This site on a cupin domain-containing protein from Bacteroidota asks a binder to cover greasy and charged groups at once. It is mostly loop, with proline, leucine and isoleucine running straight into aspartates and a histidine, and a glutamate and a tryptophan on nearby strands. Burying the hydrocarbon is favorable, but burying a carboxylate without a partner is costly.

Target sequence: MVVDEIDLGHESGQPIAPFKGSKFIVYPNQTSPLDIHDVKECWFIAAGSGIVTCNGATEKAVNPGDVLFFNSQQSHQVFNNGPENLLVFSVWWK

Starting nanobody: EVQLVESGGGLVRAGGSLRLSCAASLRGLDLDNVILGWFRQDPGKEREFVAAITYNGRETSYPDSVKGRFTISKDNARNAVYLQMNNLKPEDTAVYYCAVYDSRLHPGGGYTYWGQGTQVTVSS

A model of the two together, with the target as the first chain:
């Protein structure tokens, strides 16, 4: 899994957005690495499907159009249980 | 400074077991925000997540492909991370890497520190 940071643009040398953006793909039958961090994060499911695990126990099925919020220090990862690539866009902030 | 050195790879028959070790010097990291992991890689492919453990030991994670067969553990007194691999299958053949994620720097799988890798070969 490769996480690509998205260029959200600059004005007069300063970032325009008060948040950062990324995208990543999880291939069929793979699980994203366990992630825990201080920043807050939203995931936007663009394509594919999966099972998100939060805090090691809470599982939630996700499909295109779903949005998930992870608060500071909430662990999260996703298993792609479908036949298609799972494409996720994320934004994260302090 | 961070240094990671893997050992314990080798040739094993299907159904067998191996224990990988990673000598992990984590000097300079905020240990409350560290995740220790194992990844594996076939030639020409991206590294695949295999196991993770938080530094405090409270959370472990495995993909379904290895769950129940592989166990990550750590020994802070020895500065070591282990991967116990049981019931090995030919598809487990890969180079195995120890890795460290400092979650304050980069969310979303930003494992920044990597060992050199150790080869595991599972014959039928």
């Amino acid at each position: 899994m490769v996480v690509d940071e998205i260029d959200l643009g600059h004005e007069s040398g300063q970032p325009i957005a008060p948040f950062k953006g990324s995208k990543f793909i999880v291939y069929p039958n793979q699980t994203s690495p366990l992630d825990i961090h201080d920043v807050k994060e939203c995931w936007f499911i663009a394509a594919g499907s999966g099972i998100v695990t939060c805090n090691g126990a809470t599982e939630k099925a996700v499909n295109p159009g779903d949005v998930l919020f992870f608060n500071s220090q909430q662990s999260h990862q996703v298993f792609n249980n479908g036949p298609e690539n799972l494409l996720v866009f994320s934004v994260w902030w302090k | 400074e961070v240094q990671l050195v893997e050992s314990g790879g080798g040739l094993v028959r299907a159904g067998g077991s191996l224990r990988l070790s990673c000598a992990a010097s984590l000097r300079g990291l905020d240990l409350d925000n560290v995740i220790l992991g194992w990844f594996r890689q076939d030639p020409g492919k991206e590294r695949e997540f295999v196991a993770a453990i938080t530094y405090n030991g409270r959370e472990t994670s495995y993909p379904d492909s290895v769950k129940g067969r592989f166990t990550i553990s750590k020994d802070n007194a020895r500065n070591a991370v282990y991967l116990q691999m049981n019931n090995l299958k030919p598809e487990d053949t890969a180079v195995y890497y120890c890795a460290v994620y400092d979650s304050r720097l980069h969310p979303g799988g930003g494992y920044t520190y990597w060992g050199q890798g150790t080869q595991v070969t599972v014959s039928s």

All structures and binding changes here are computed predictions, not measurements. Numbering is sequential along each chain, without an antibody scheme, and mutations are always in the binder.

At the start, the binder's framework F39 and F49 meet target P33, while CDR2 covers target L34. CDR1 and CDR3 take the stretch from target D35 to H37, with CDR3 reaching on to W92.

## S103T

S103 in CDR3 hydrogen-bonds to the backbone of target I36 and rests against H37. Against the target, the S103T variant is a better predicted binder than the starting design. Threonine loses the hydrogen bond but packs against both residues, so its extra methyl probably improves the fit. This becomes the running best.

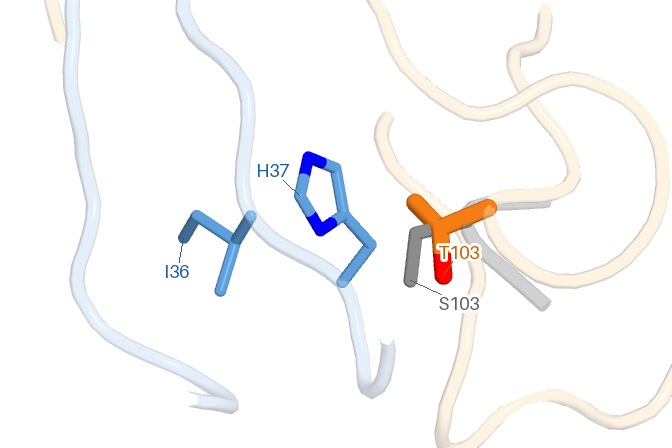
S103T beside target I36 and H37, with the old side chain gray, the new one orange and target residues blue. In every panel, a dashed line is a polar contact in that particular model; the description keeps to bonds found in a majority of the models.

## A52F/G108K

A52 in CDR2 touches target L34, and G108 in CDR3 grazes target V3, D35 and H37. My read on A52F/G108K is probably a large loss in predicted affinity. No reliable pose emerges. Two tiny residues have become large, so crowding is plausible, but I cannot assign it to either. The running best stands.

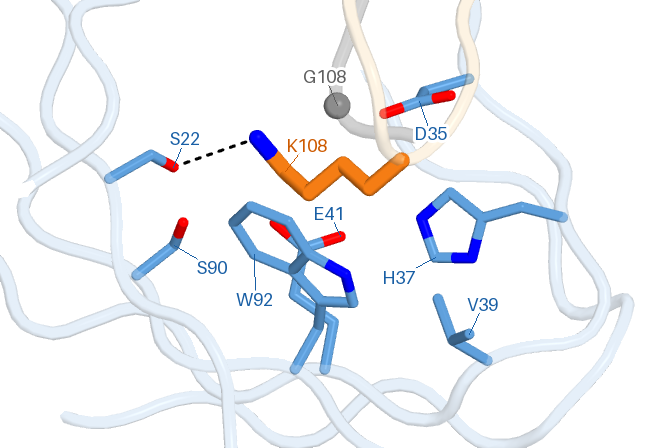
G108K with target residues including D35, H37, E41 and W92.

## I35Y/Y101F

I35 in CDR1 leans on target I36, while Y101 in CDR3 packs against target D35 and hydrogen-bonds to it. The I35Y/Y101F variant is predicted to engage the target far less strongly than the running best, and is dropped. The model cannot place it confidently. Tyrosine may be too bulky at binder position 35, and phenylalanine offers the aspartate nothing polar; either could matter.

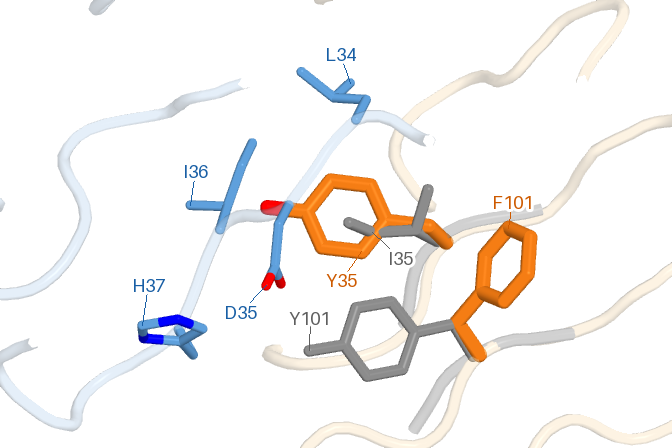
I35Y/Y101F laid onto the earlier design's pose, with target L34, D35, I36 and H37.

## S61V/G109L

S61 in CDR2 touches target L34 and hydrogen-bonds to Q77; G109 in CDR3 has no steady contact. S61V/G109L comes out a much worse predicted binder than the running best, which stays. Its pose is uncertain. Valine cannot make serine's side-chain hydrogen bond, though the leucine may also contribute.

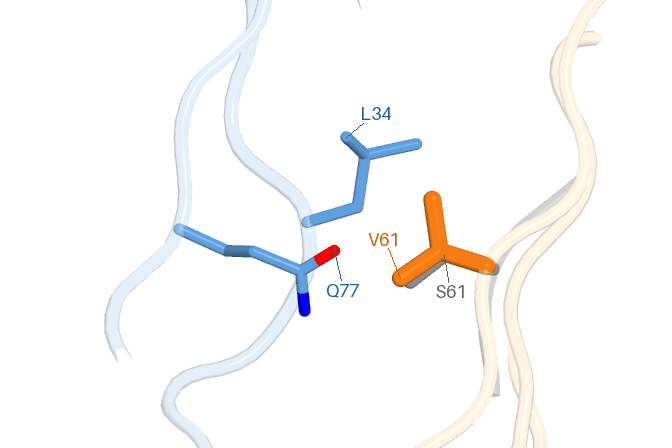
S61V with target L34 and Q77.

## T103Y

The binder's T103 sits against target I36 and H37. I read T103Y as a probable large loss in modelled affinity, so threonine stays. Tyrosine touches the same two residues, and the contacts alone do not explain the drop. Given serine and threonine, I infer that this spot suits a compact side chain.

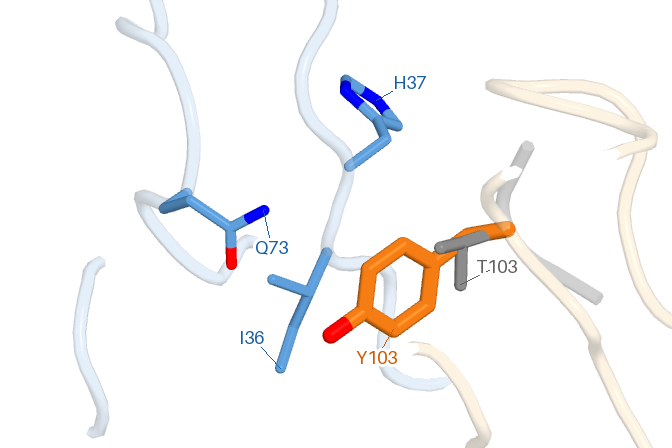
T103Y with target I36, H37 and Q73.

## Y101R/P107V

Y101 hydrogen-bonds to target D35, and P107 in CDR3 lies against target H37, V39 and W92. Y101R/P107V is expected to engage the target much less strongly than the running best, and is not kept. Arginine forms a salt bridge with target D35 and valine trades V39 for E41, while binder A52 loses target L34. The charge pair evidently falls short, perhaps because removing proline loosens the loop.

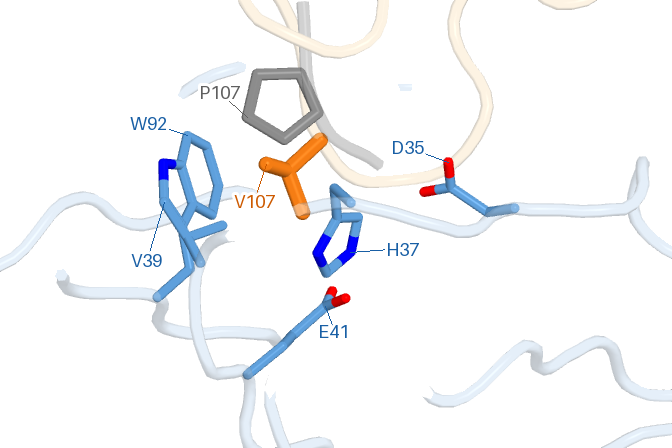
P107V with target D35, H37, V39, E41 and W92.

## T54W/Y111F

T54 in CDR2 only brushes target I36, and Y111 in CDR3 packs against target P33. The T54W/Y111F variant is predicted to be a far worse binder than the running best, and is set aside. There is no dependable pose to inspect. I suspect the bulky tryptophan more than the missing tyrosine hydroxyl, but neither is tested alone.

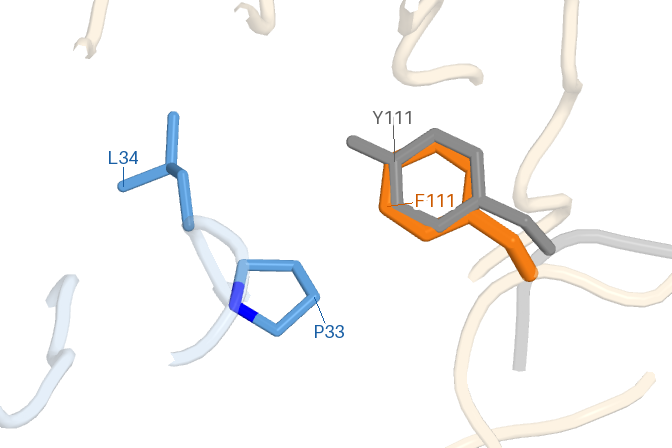
Y111F with target P33 and L34.

## P107K/G109F

P107 covers target H37, V39 and W92, whereas G109 holds no lasting contact. For P107K/G109F, I expect no real difference in affinity, and the running best is unchanged. Lysine only skims target E5 and W92, but phenylalanine spreads across target M1, V3, F24, S32, P33, D35 and W43. Binder E46 also picks up target V2. Gains at one position may cancel losses at the other.

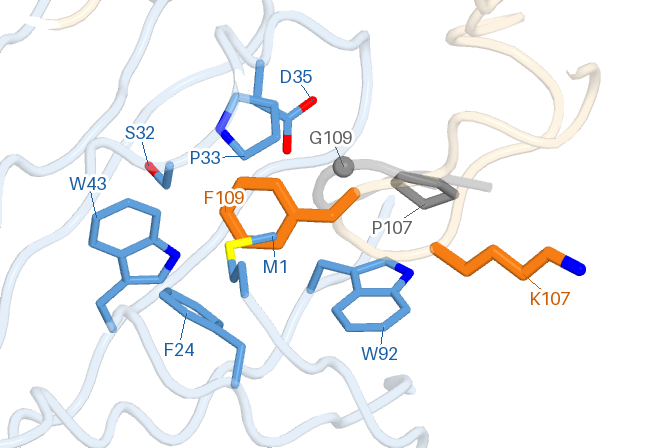
P107K/G109F with target residues including F24, P33, D35, W43 and W92.

## R104K/Y111W

R104 in CDR3 makes no steady contact, and Y111 rests on target P33. In the model, R104K/Y111W engages the target more strongly than the running best. Lysine still has no stable partner, while tryptophan keeps the proline contact. Framework E46 and E48 gain contacts with target V2 and Q30, respectively. A broader ring against proline is an attractive explanation, though the mutations are not separated. Both are carried forward.

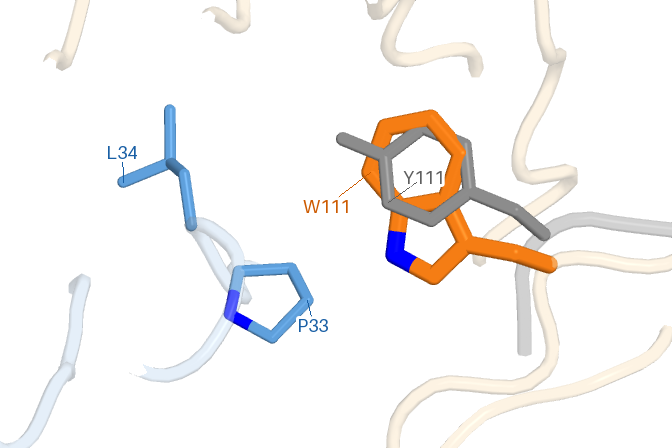
Y111W with target P33 and L34.

## I35A

The binder's I35 packs against target I36. The I35A variant is a much worse predicted binder than the running best, so isoleucine stays. Alanine loses steady contact. Binder Y101 moves onto target I36 and T103 gains a backbone hydrogen bond with target D38, but the framework loses contacts with target M1, Y27 and Q30. Isoleucine probably fills a hydrophobic space that helps seat the whole binder.

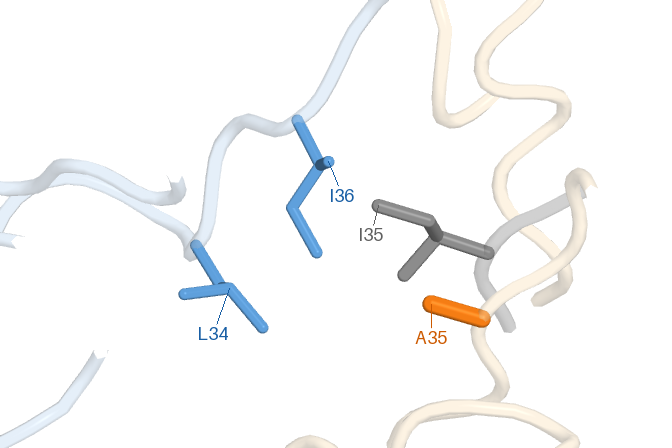
I35A with target L34 and I36.

## N33D

N33 in CDR1 now lightly touches target D38 and Q73. My read on N33D is probably no real change in computed affinity, and it is not adopted. The new carboxylate lies close to target D38. That like-charge pairing seems to cost little, perhaps because water screens it at the interface edge.

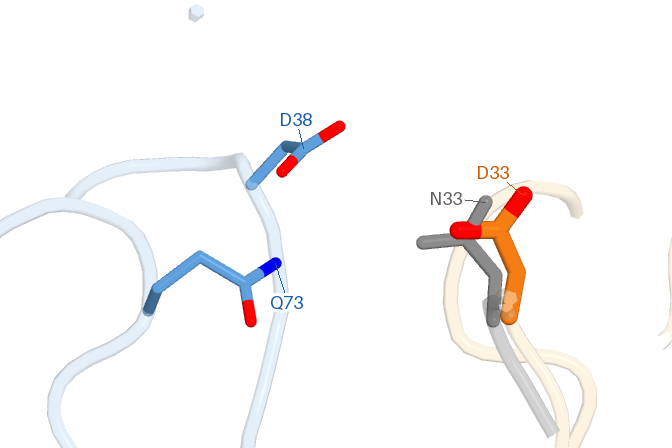
N33D with target D38 and Q73.

## E59T/G108H

E59 in CDR2 packs against target L34 and hydrogen-bonds to S75; G108 grazes target V3, D35, H37 and W92. E59T/G108H is predicted to engage the target about as strongly as the running best, which stays. Threonine keeps the leucine contact but loses the hydrogen bond. Histidine packs against target F24, E41 and W92 and hydrogen-bonds to E41 and S90. Position 108 evidently has room, though any gain may be offset in CDR2.

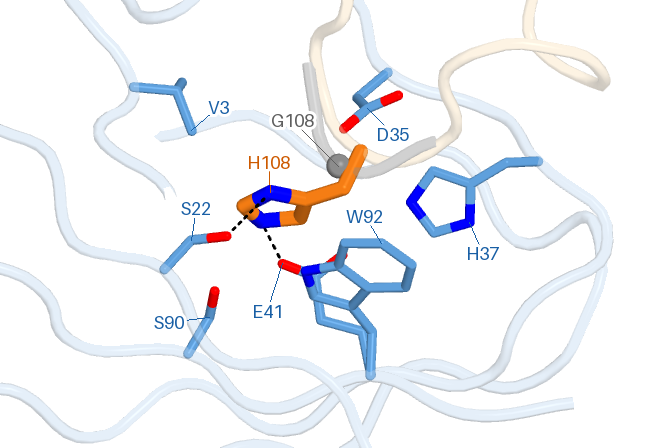
G108H with target residues including H37, E41, S90 and W92.

## S61E/P107L

S61 contacts target L34 and Q77, and P107 meets target H37, V39 and W92. The S61E/P107L variant is a far worse modelled binder than the running best, and is discarded. No convincing pose is found. Glutamate may be too long for serine's place, or leucine may disturb the loop.

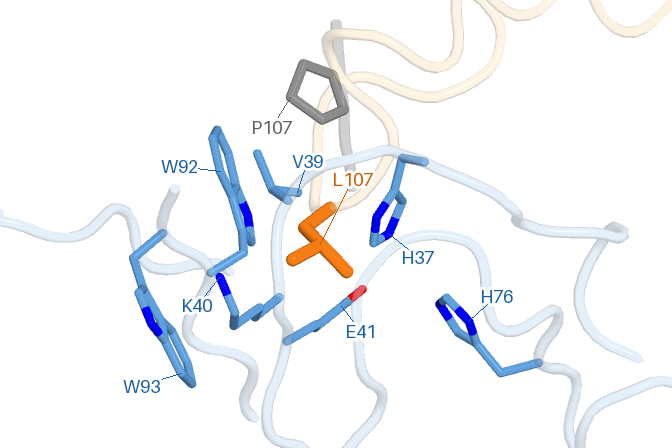
P107L laid onto the earlier design's pose, with target residues including H37, V39, E41 and W92.

## Y101H/G108P

Y101 still hydrogen-bonds to target D35, and G108 makes only glancing contacts, including target H37 and W92. I read Y101H/G108P as a probable gain in predicted affinity, and both mutations enter the running best. Histidine scarcely reaches target D35, so the tyrosine's hydrogen bond is dispensable here. Proline packs against target H37, E41 and W92. Binder I35 gains target D35, while P107 loses target V39 and E46 loses target V2. Consecutive prolines may stiffen CDR3 in a useful shape, though histidine could share the credit.

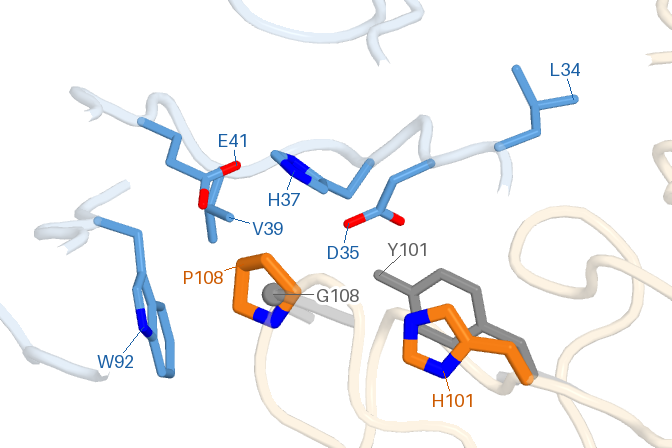
Y101H/G108P with target L34, D35, H37, V39, E41 and W92.

## N33S/P108L

N33 barely reaches target D38, and P108 sits against target H37, E41 and W92. N33S/P108L is computed to engage the target far less strongly than the running best, and is not kept. Serine has no steady contact, and leucine keeps proline's partners. Binder P107 regains target V39, but the backbone of G109 loses a hydrogen bond to target D35. That hints at altered loop geometry.

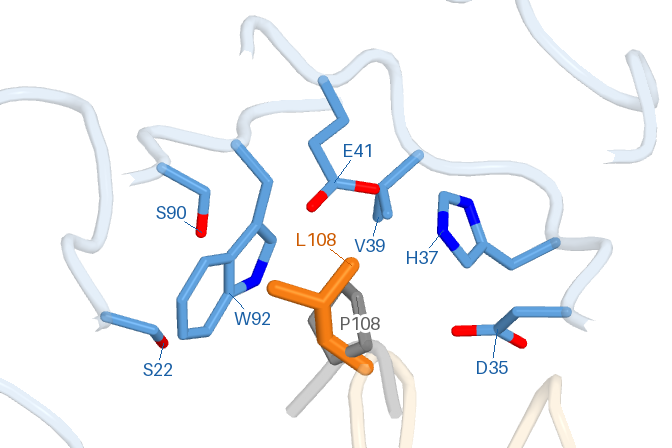
P108L with target residues including D35, H37, E41 and W92.

## N33A/T54V

N33 skims target D38, and T54 skims target L34 and I36. N33A/T54V is predicted to be about as good a binder as the running best, which is retained. Alanine makes no lasting contact, valine touches as lightly as threonine did, and binder A52 slips off target L34. Neither polar side chain appears to contribute much.

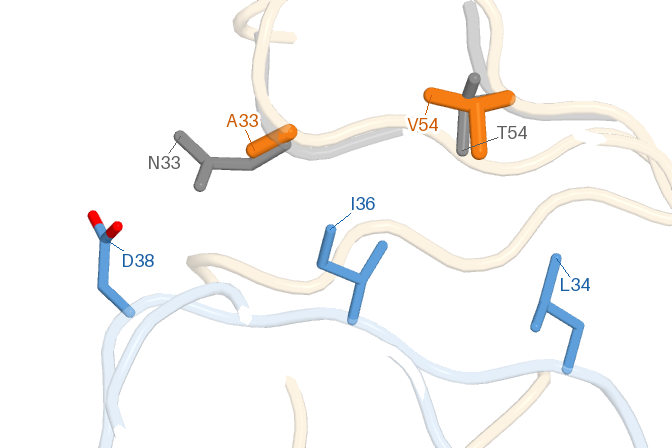
N33A/T54V with target L34, I36 and D38.

## P108L/G110N

P108 packs against target H37, E41 and W92, while G110 in CDR3 brushes target V3. My read on P108L/G110N is probably a loss in predicted affinity, so the running best stands. Leucine keeps the same partners, and asparagine hydrogen-bonds to the backbone of target V3. Once more, binder G109 loses its backbone bond to target D35. Seeing this in both leucine variants suggests that proline positions its neighbor, although P108L never appears alone.

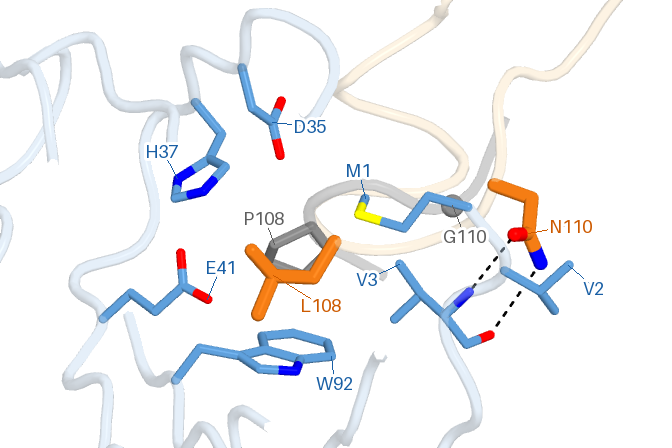
P108L/G110N with target residues including V3, D35, H37, E41 and W92.

## E59Q/G109K

E59 contacts target L34 and S75, and the G109 backbone hydrogen-bonds to target D35. E59Q/G109K is expected to engage the target much less strongly than the running best, and is dropped. Glutamine preserves both of glutamate's contacts, while lysine makes no steady one. Binder I35 shifts from target D35 to L34, and binder E46 from target Y27 to M1. I suspect the lost backbone bond, although removing glutamate's charge could also matter.

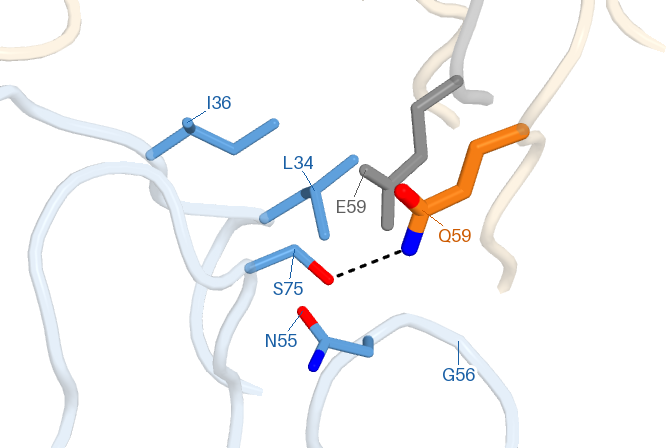
E59Q with target residues including L34, I36 and S75.

## What the target wants

The best design overall carries Y101H/S103T/R104K/G108P/Y111W. It has a confidently modelled interface and is predicted to bind far better than the start.

Final nanobody: EVQLVESGGGLVRAGGSLRLSCAASLRGLDLDNVILGWFRQDPGKEREFVAAITYNGRETSYPDSVKGRFTISKDNARNAVYLQMNNLKPEDTAVYYCAVHDTKLHPPGGWTYWGQGTQVTVSS

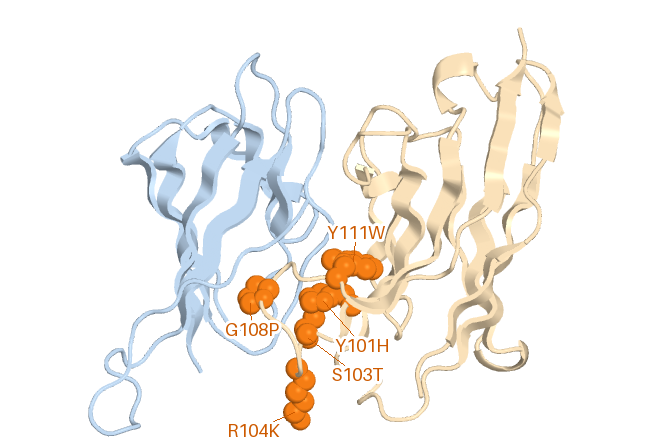
The final complex, with the target pale blue, the binder pale orange and side chains that differ from the start as orange spheres.

The predictions favor close hydrophobic cover along target P33 to H37. Binder F39, F49 and W111 put aromatic rings against the proline, while A52, E59 and S61 meet target L34, with the latter two hydrogen-bonding to target S75 and Q77. Binder position 35 prefers isoleucine to alanine against target I36, and position 103 prefers compact threonine beside target H37. Framework residues 46 to 48 add contacts with target M1, Y27 and Q30.

In CDR3, the predictions favor prolines at 107 and 108 against target W92, with G109 offering its backbone to target D35. Histidine at 101 and lysine at 104 belong to improved variants but have no demonstrated role of their own. Binder position 33 looks comparatively tolerant.

The clearest things to avoid are alanine at binder position 35 and tyrosine at 103. Bulky residues at 52 or 54, replacements for S61, and leucine at 108 are also suspect, though seen only in paired mutations. A new salt bridge or extra contacts do not by themselves improve predicted binding here.